Antibody recognition of a KEOPS complex subunit

The target was a KEOPS complex subunit from the TACK group: MITANIKISTPNKATSKSLVASVQPDNLNMKGLKVKGQALDHSASFSLEFGGKIETFIFTLDDLLRCLQAAKETLEKVSN

The starting antibody Fv, numbered sequentially along each chain, was: VH: QVQLVQSGAEVKKPGASVKLSCKASGYTFTTNLIHWVRQAPGQSLEWLGWIFMFLGIPQYSQKFQDRVTITRDTSARTSYMELSSLRSGDTAVYFCARVTVSRDEVYLGYWGKGTLVTVSS VL: DIQMTQSPDSLAVSLGERATINCKSSQSLYDSDFKQNDLAWYQQKPGQPPKVLIYWASNRASGVPDRFSASGSGTDFTLTISSLQAADVAVYYCHQDELDPHTFGQGTKVEIK

Predicted structure:
């Protein structure tokens, strides 16, 4: 079992909430990864659990981070 | 382009420790899995362990677990490998290598040039 | 530990002829996560780090010439150089990353006859 914690800086809690919502299980096609998010005032915190090999976890994590970066960039463009 | 720049050659006495560095350079948003592998003169390659640079999580070969420590400095994008209680059998070239990993491929695609460690009395 | 045994230890082949290197693992290298055999082939020339040729038993890595091919599954694997060139003089290693510790074969030295 691989476990990790990730924190992403955000400008406000609304962005944090939107980021946490973007990685809900129904919004992800990332089998074997459990993600629990918490929206804070200036960050979104993510707790990860994964039951596979390190190489599979790295690939899965890369996909998650790309999704979160894309969501963050979209939210920042809309808020001008 | 990923490049791995390793620290310079070392000469050590038996019983000492050595700490080698491997700096990853490249301009991409990626997660890095760095392996440490050594090769004694005229011998095959021997795996020491890896470190997942993003989270700092290492895994060690059981053979070396009591003597090897693999760490990283995230801001410097550098992995360190420290081998303690050196003996003459530890004389080798020490390589770091970065895993190329995706849905379509997994292999050690980027290798440093290696660091020669010589252990002599 | 998974033992990796290559044969032959050395091989002399005429320019333009076929070179064949075998690798046998002490247990299956099948990886259920990737649904592939976790076997790679590396080429190493004197004074240089290894360079990947083949991954997942049969896939050529980017930039590797077509004369390099490989096959096998489970415990028995083969690297073939269809038409040996001078640049192919090197030591070749098979490598498994199915089980920790990762292990390499003892190497096969390929020379021109």
């Amino acid at each position: 079992m691989i476990t990790a914690n990730i924190k992403i800086s955000t400008p406000n809690k609304a962005t944090s909430k939107s980021l946490v919502a973007s990685v809900q299980p129904d919004n992800l096609n990332m089998k074997g990864l459990k993600v629990k998010g918490q929206a804070l005032d200036h960050s979104a915190s993510f707790s990860l659990e994964f039951g596979g090999k390190i190489e599979t976890f790295i690939f899965t994590l890369d996909d998650l981070l790309r999704c979160l970066q894309a969501a963050k960039e979209t939210l920042e463009k809309v808020s001008n | 382009q990923v490049q791995l720049v390793q620290s310079g050659a070392e000469v050590k006495k038996p019983g000492a420790s050595v700490k080698l560095s491997c700096k990853a350079s490249g301009y991409t948003f990626t997660t890095n899995l760095i392996h440490w592998v050594r090769q004694a003169p005229g011998q095959s390659l021997e795996w020491l362990g890896w470190i997942f640079m993003f989270l700092g999580i290492p895994q060690y070969s059981q053979k070396f677990q009591d003597r090897v420590t693999i760490t990283r400095d995230t801001s410097a994008r550098t992995s360190y490998m420290e081998l303690s209680s050196l003996r003459s059998g530890d004389t080798a070239v020490y390589f770091c290598a970065r895993v190329t990993v995706s849905r379509d491929e997994v292999y050690l695609g980027y290798w440093g040039k290696g660091t020669l460690v010589t252990v002599s009395s | 530990d998974i033992q990796m045994t290559q044969s032959p230890d050395s091989l002399a082949v005429s320019l333009g002829e076929r070179a064949t290197i075998n690798c046998k693992s002490s247990q299956s290298l099948y990886d259920s996560d990737f649904k592939q055999n976790d076997l790679a082939w590396y080429q190493q020339k004197p004074g240089q780090p290894p360079k990947v040729l083949i991954y997942w038993a049969s896939n050529r890595a980017s930039g590797v010439p077509d004369r390099f091919s490989a096959s096998g599954s489970g415990t028995d694997f083969t690297l073939t150089i269809s038409s040996l060139q001078a640049a192919d003089v090197a030591v070749y290693y098979c490598h498994q990353d199915e089980l920790d510790p990762h292990t390499f074969g003892q190497g096969t030295k390929v020379e021109i006859k």

All structures and changes in binding described here were computed, not measured.

The first design combined heavy F54Y, I57N and V101L. In CDR-H2, F54 had rested on the target's helical L61 and L65, while I57 grazed target T3; in CDR-H3, V101 had lain against target E55 and I58. The combination was predicted to be advantageous and became the baseline. Y54 kept the phenylalanine's contacts, N57 brushed target I2, and the longer L101 also reached target F59. Fuller coverage of the helix may have helped, although no substitution could be credited alone.

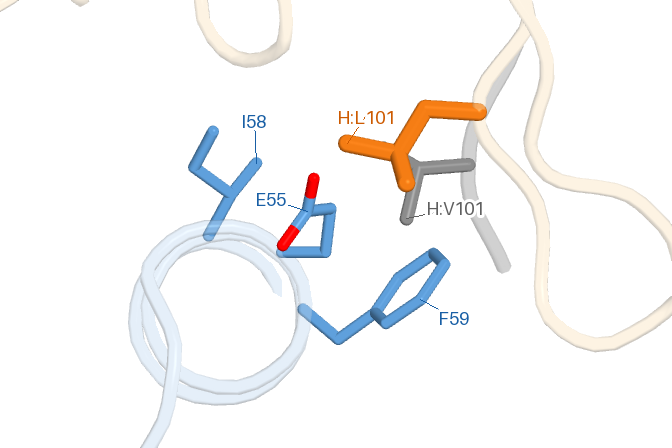
Heavy V101L beside target E55, I58 and F59, with the old side chain gray, the new one orange and the target blue. Only one of the repeated predictions is pictured each time, with dashes for its possible hydrogen bonds; only those that persist from model to model count as bonds in the text.

The next design carried heavy Y54K with light D33L and D97I. Y54 had covered target L61 and L65, and D33 had hydrogen-bonded to target T56. D97 had made a backbone hydrogen bond to target K53 while lying near the like-charged E55. These changes were predicted to be severely damaging, and no reliable binding mode emerged. Placing a charged lysine against the leucines was one plausible cause.

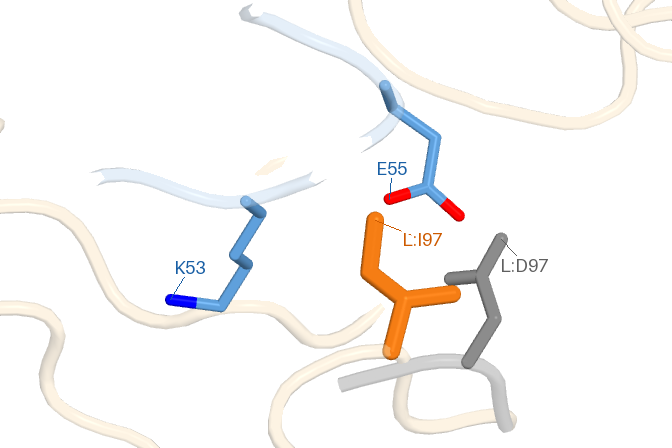
Light D97I with target K53 and E55.

Heavy R103Y was then joined by light D33S and E98D. R103 had leaned on target F59 and formed a salt bridge with D63, light D33 had bonded to target T56, and light E98 had paired with target K53. The prediction was again of severe damage, with the complex left unresolved. Tyrosine could not replace the arginine's charge, and both light-chain residues were shortened, so several polar interactions may have failed together.

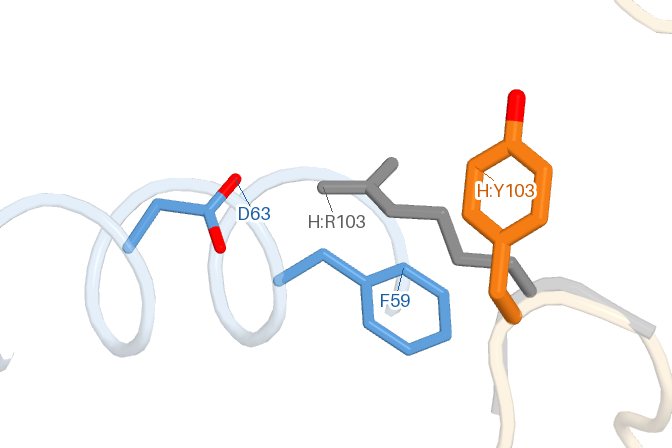
Heavy R103Y overlaid on the baseline pose, with target F59 and D63.

Light D38A, D97N and E98L removed acids from around target K53, a loop residue just before the helix. D38 and E98 had formed salt bridges with it, and D97 had sat close to target E55. The set was predicted to be tolerated, with no net change, and was not retained. A38 lost contact and L98 only skimmed the lysine, while N97 preserved the backbone hydrogen bond. Relief of repulsion from E55 may have offset the lost attraction.

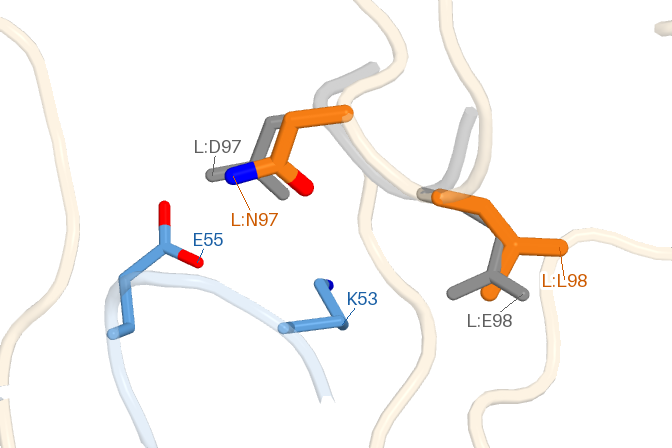
Light D97N and E98L with target K53 and E55.

Light D97N and E98L were tried again, now with heavy T30R and with light D38 intact. T30, in CDR-H1, had made only glancing contact with target I58 and D62. This design was predicted to be advantageous and became the baseline. R30 formed a salt bridge with D62 and lay along target L65, despite the positive R66 nearby. Arginine suited this mixed acidic and nonpolar patch, but keeping D38 could also explain the advantage over the preceding design.

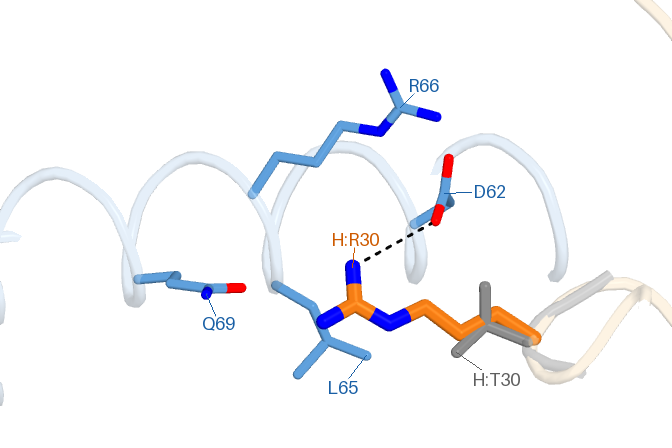
Heavy T30R with target D62, L65, R66 and Q69.

Heavy N32Y, Y54F and L101I followed. N32 had had no stable partner, Y54 had covered target L61 and L65, and L101 had met target E55, I58 and F59. Together they were predicted to be damaging. Y32 found no partner either and F54 kept the same contacts, but I101 no longer reached I58. Branching close to the backbone may have fitted the helix less well, though the other substitutions could have contributed.

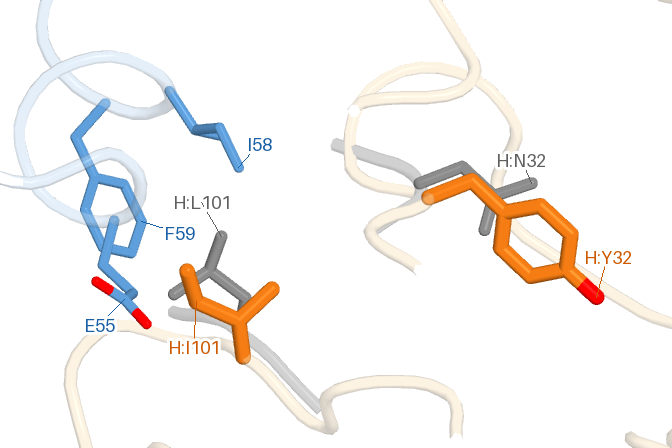
Heavy L101I and N32Y with target E55, I58 and F59.

Another design combined heavy T31S and F52W with light N97Y. T31 had touched target I58, F52 had nestled among target I54, F57, I58 and L61, and N97 had made the backbone bond to target K53. The predicted effect was damaging. W52 and Y97 kept those contacts, and heavy N57 gained a hydrogen bond to the target T3 backbone. However, S31 scarcely reached I58, and heavy Y54 left target L61 and L65, perhaps displaced by the larger tryptophan.

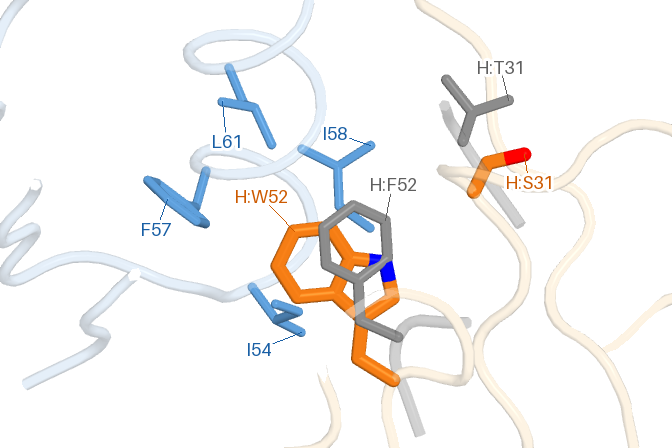
Heavy F52W and T31S with target I54, F57, I58 and L61.

Heavy L33S came next, with light D31Y and L98E. L33 had sat against target I54, E55 and I58, D31 had formed a salt bridge with target K53, and L98 had grazed that lysine. The design was predicted to be highly damaging and gave no dependable complex. Since glutamate had occupied light position 98 in earlier baselines, the loss of the leucine's packing or the aspartate's charge was the likelier cause.

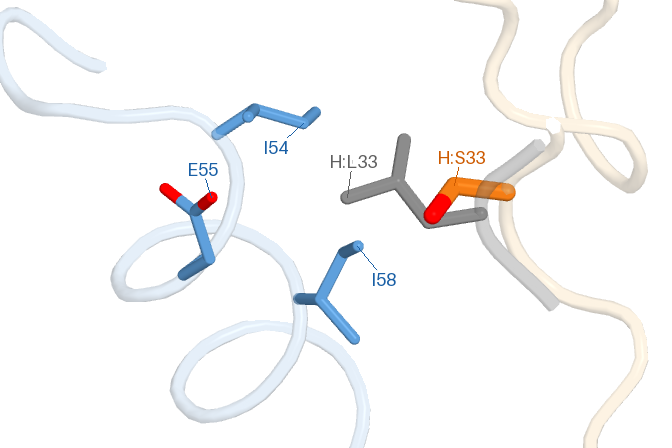
Heavy L33S overlaid on the baseline pose, with target I54, E55 and I58.

Heavy Y54I and S102F were paired with light L98R. Y54 had lain across target L61 and L65, whereas S102 and L98 had only brushed target F59 and K53, respectively. Severe damage was predicted, and the antibody could not be placed with confidence. Losing the flat ring, crowding CDR-H3 or bringing a positive charge toward K53 could each have been responsible.

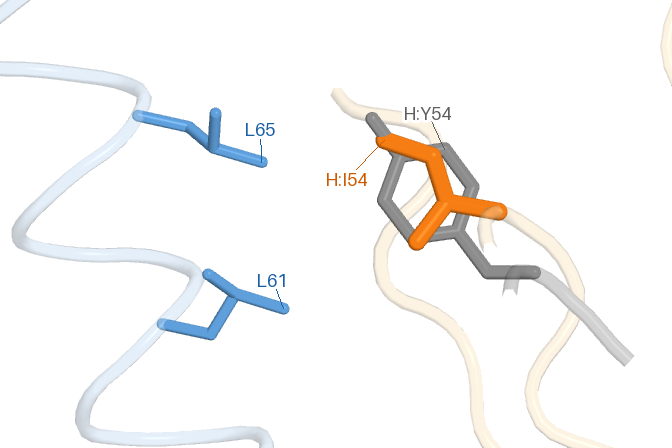
Heavy Y54I with target L61 and L65.

Heavy L33A and F52L, accompanied by light L98N, shrank side chains facing target I54 and I58. F52 had also reached target F57 and L61, L33 had touched target E55, and L98 had been marginal to target K53. This was predicted to be damaging. A33 merely grazed I58, L52 lost L61, and N98 remained peripheral. Heavy R30 left target D62 and L65, while heavy W50 and L55 met the target's strand at I2 and I6. The smaller side chains seemed to let the antibody shift.

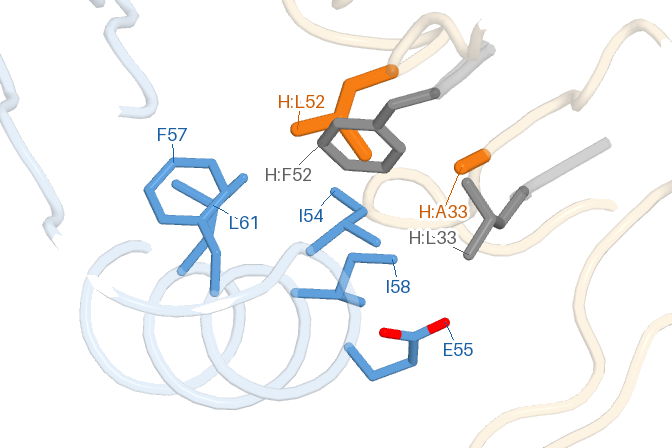
Heavy F52L and L33A with target I54, E55, F57, I58 and L61.

Heavy R103G, made alone, removed the side chain that had paired with target D63. It was predicted to be damaging. The glycine only approached target F59, and light F34 lost its contact with target E55. The arginine thus appeared valuable, probably through its salt bridge, although glycine may also have loosened CDR-H3.

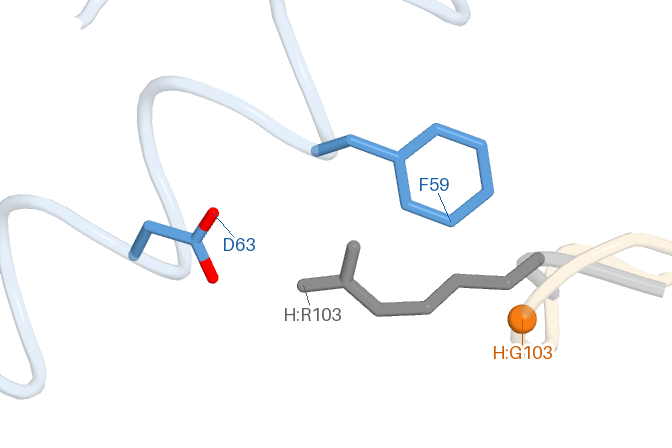
Heavy R103G with target F59 and D63.

Heavy P58I altered a CDR-H2 residue that had made no persistent contact with the target. The substitution was predicted to be advantageous and entered the baseline. The isoleucine made no lasting contact either, but neighboring heavy N57 gained a hydrogen bond to the backbone of target T3. Removing proline's constraint may have let the loop settle against the strand.

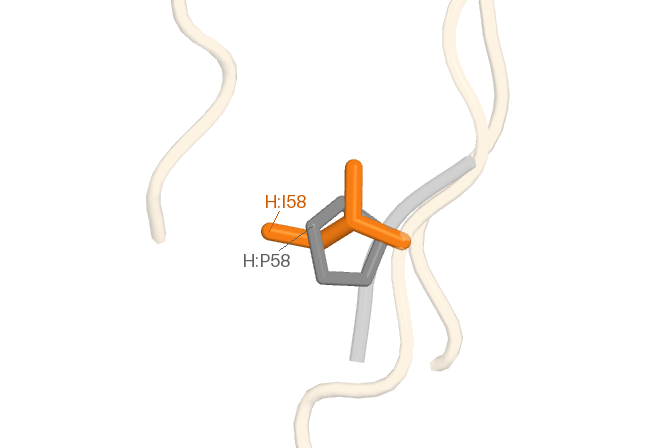
Heavy P58I, with no target residue near enough to be drawn.

Heavy F52A removed the ring that had sat among target I54, F57, I58 and L61. By itself, this was predicted to be severely damaging, leaving no credible bound arrangement. A methyl group presumably could not fill the space between these nonpolar side chains, which pointed to F52 as a central anchor.

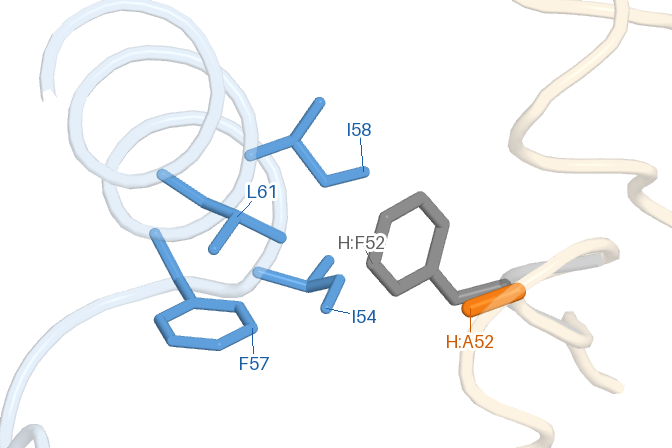
Heavy F52A overlaid on the baseline pose, with target I54, F57, I58 and L61.

Heavy L101V was combined with light N97R and L98S. L101 had contacted target E55 and I58, N97 had made the backbone bond to target K53, and L98 had skirted that lysine. The changes were predicted to be tolerated, without gain, and the baseline stood. V101 covered E55, I58 and F59, so that reach did not require leucine, and S98 stayed marginal. R97 formed a salt bridge with E55 but lay near K53, so attraction and repulsion may have canceled.

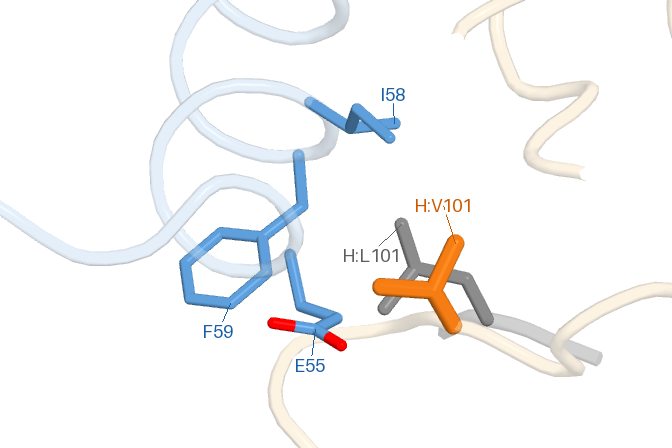
Heavy L101V with target E55, I58 and F59.

Heavy L55I changed the branching of a residue that had bridged the target's strand and helix, touching I6, F57 and L61. Predicted binding was essentially unchanged, making the substitution tolerated, though it was not kept. I55 retained L61 and exchanged the other partners for target A4, suggesting that this nonpolar edge accepted more than one shape.

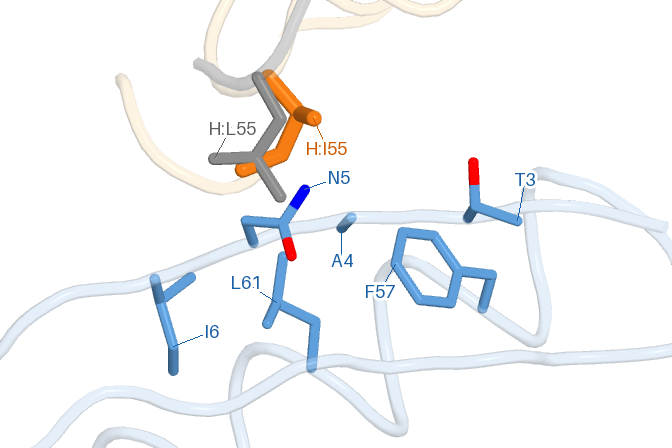
Heavy L55I with target T3, A4, N5, I6, F57 and L61.

Heavy L55I then reappeared alongside heavy L33F and R103N. L33 had fitted against target I54, E55 and I58, and R103 against target F59 and D63. This combination was predicted to be highly damaging, and no convincing complex formed. Because L55I had been neutral alone, crowding by phenylalanine and loss of the arginine's salt bridge were the more probable causes.

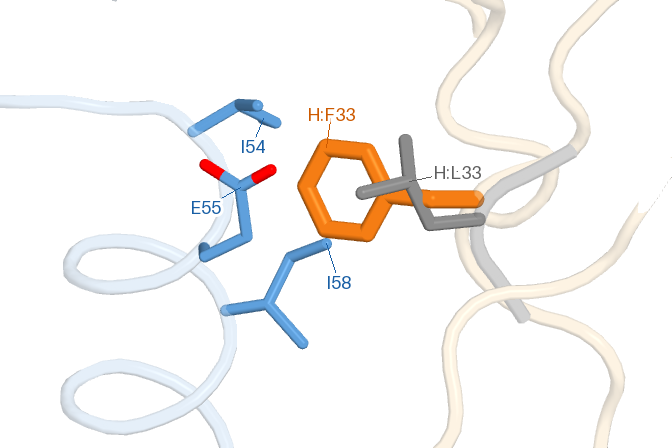
Heavy L33F overlaid on the baseline pose, with target I54, E55 and I58.

Heavy L101N was tested with light D33A and D38N. L101 had rested on target E55 and I58, D33 had grazed target K53 and T56, and D38 had paired with K53. The design was predicted to be tolerated, with little difference, and was not adopted. N101 and N38 kept only faint contacts, and A33 none. Heavy T31 moved from target I58 to F59, and heavy R103 bonded to the F59 backbone, rearrangements that may have compensated.

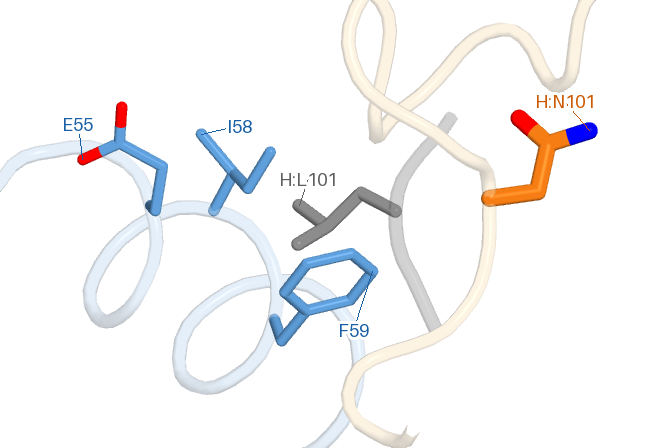
Heavy L101N with target E55, I58 and F59.

The best design was therefore the baseline established by heavy P58I, which also carried heavy T30R, F54Y, I57N and V101L and light D97N and E98L. Its predicted binding was far better than that of the start, with moderate confidence in the modelled interface.

Its sequence was: VH: QVQLVQSGAEVKKPGASVKLSCKASGYTFRTNLIHWVRQAPGQSLEWLGWIFMYLGNIQYSQKFQDRVTITRDTSARTSYMELSSLRSGDTAVYFCARVTLSRDEVYLGYWGKGTLVTVSS VL: DIQMTQSPDSLAVSLGERATINCKSSQSLYDSDFKQNDLAWYQQKPGQPPKVLIYWASNRASGVPDRFSASGSGTDFTLTISSLQAADVAVYYCHQNLLDPHTFGQGTKVEIK

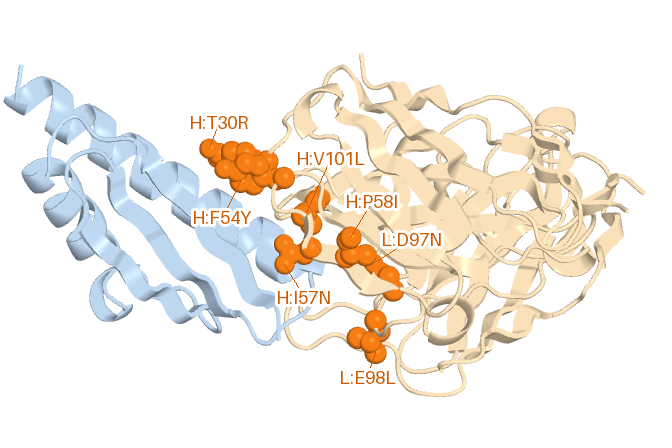
The final complex, with the target pale blue, the antibody pale orange and side chains differing from the start shown as orange spheres.

Overall, the predictions favored close nonpolar coverage of the target helix at I54, F57, I58, L61 and L65. Phenylalanine at heavy 52 was the clearest requirement, supported by leucine at heavy 33, an aromatic ring at heavy 54 and leucine or isoleucine at heavy 55. Around this core, they favored arginine at heavy 103 for target D63 and, less certainly, at heavy 30 for target D62, together with a non-proline residue, isoleucine, at heavy 58 beside the N57 bond to the target strand. Light D31 and D38 supplied negative charge for target K53, though D38, like light 97 and 98 and heavy 101, could vary in some combinations. The changes to avoid were resizing heavy 52 or 33, removing the ring at heavy 54 and giving up heavy R103, with the caution that only F52A and R103G had been tested alone.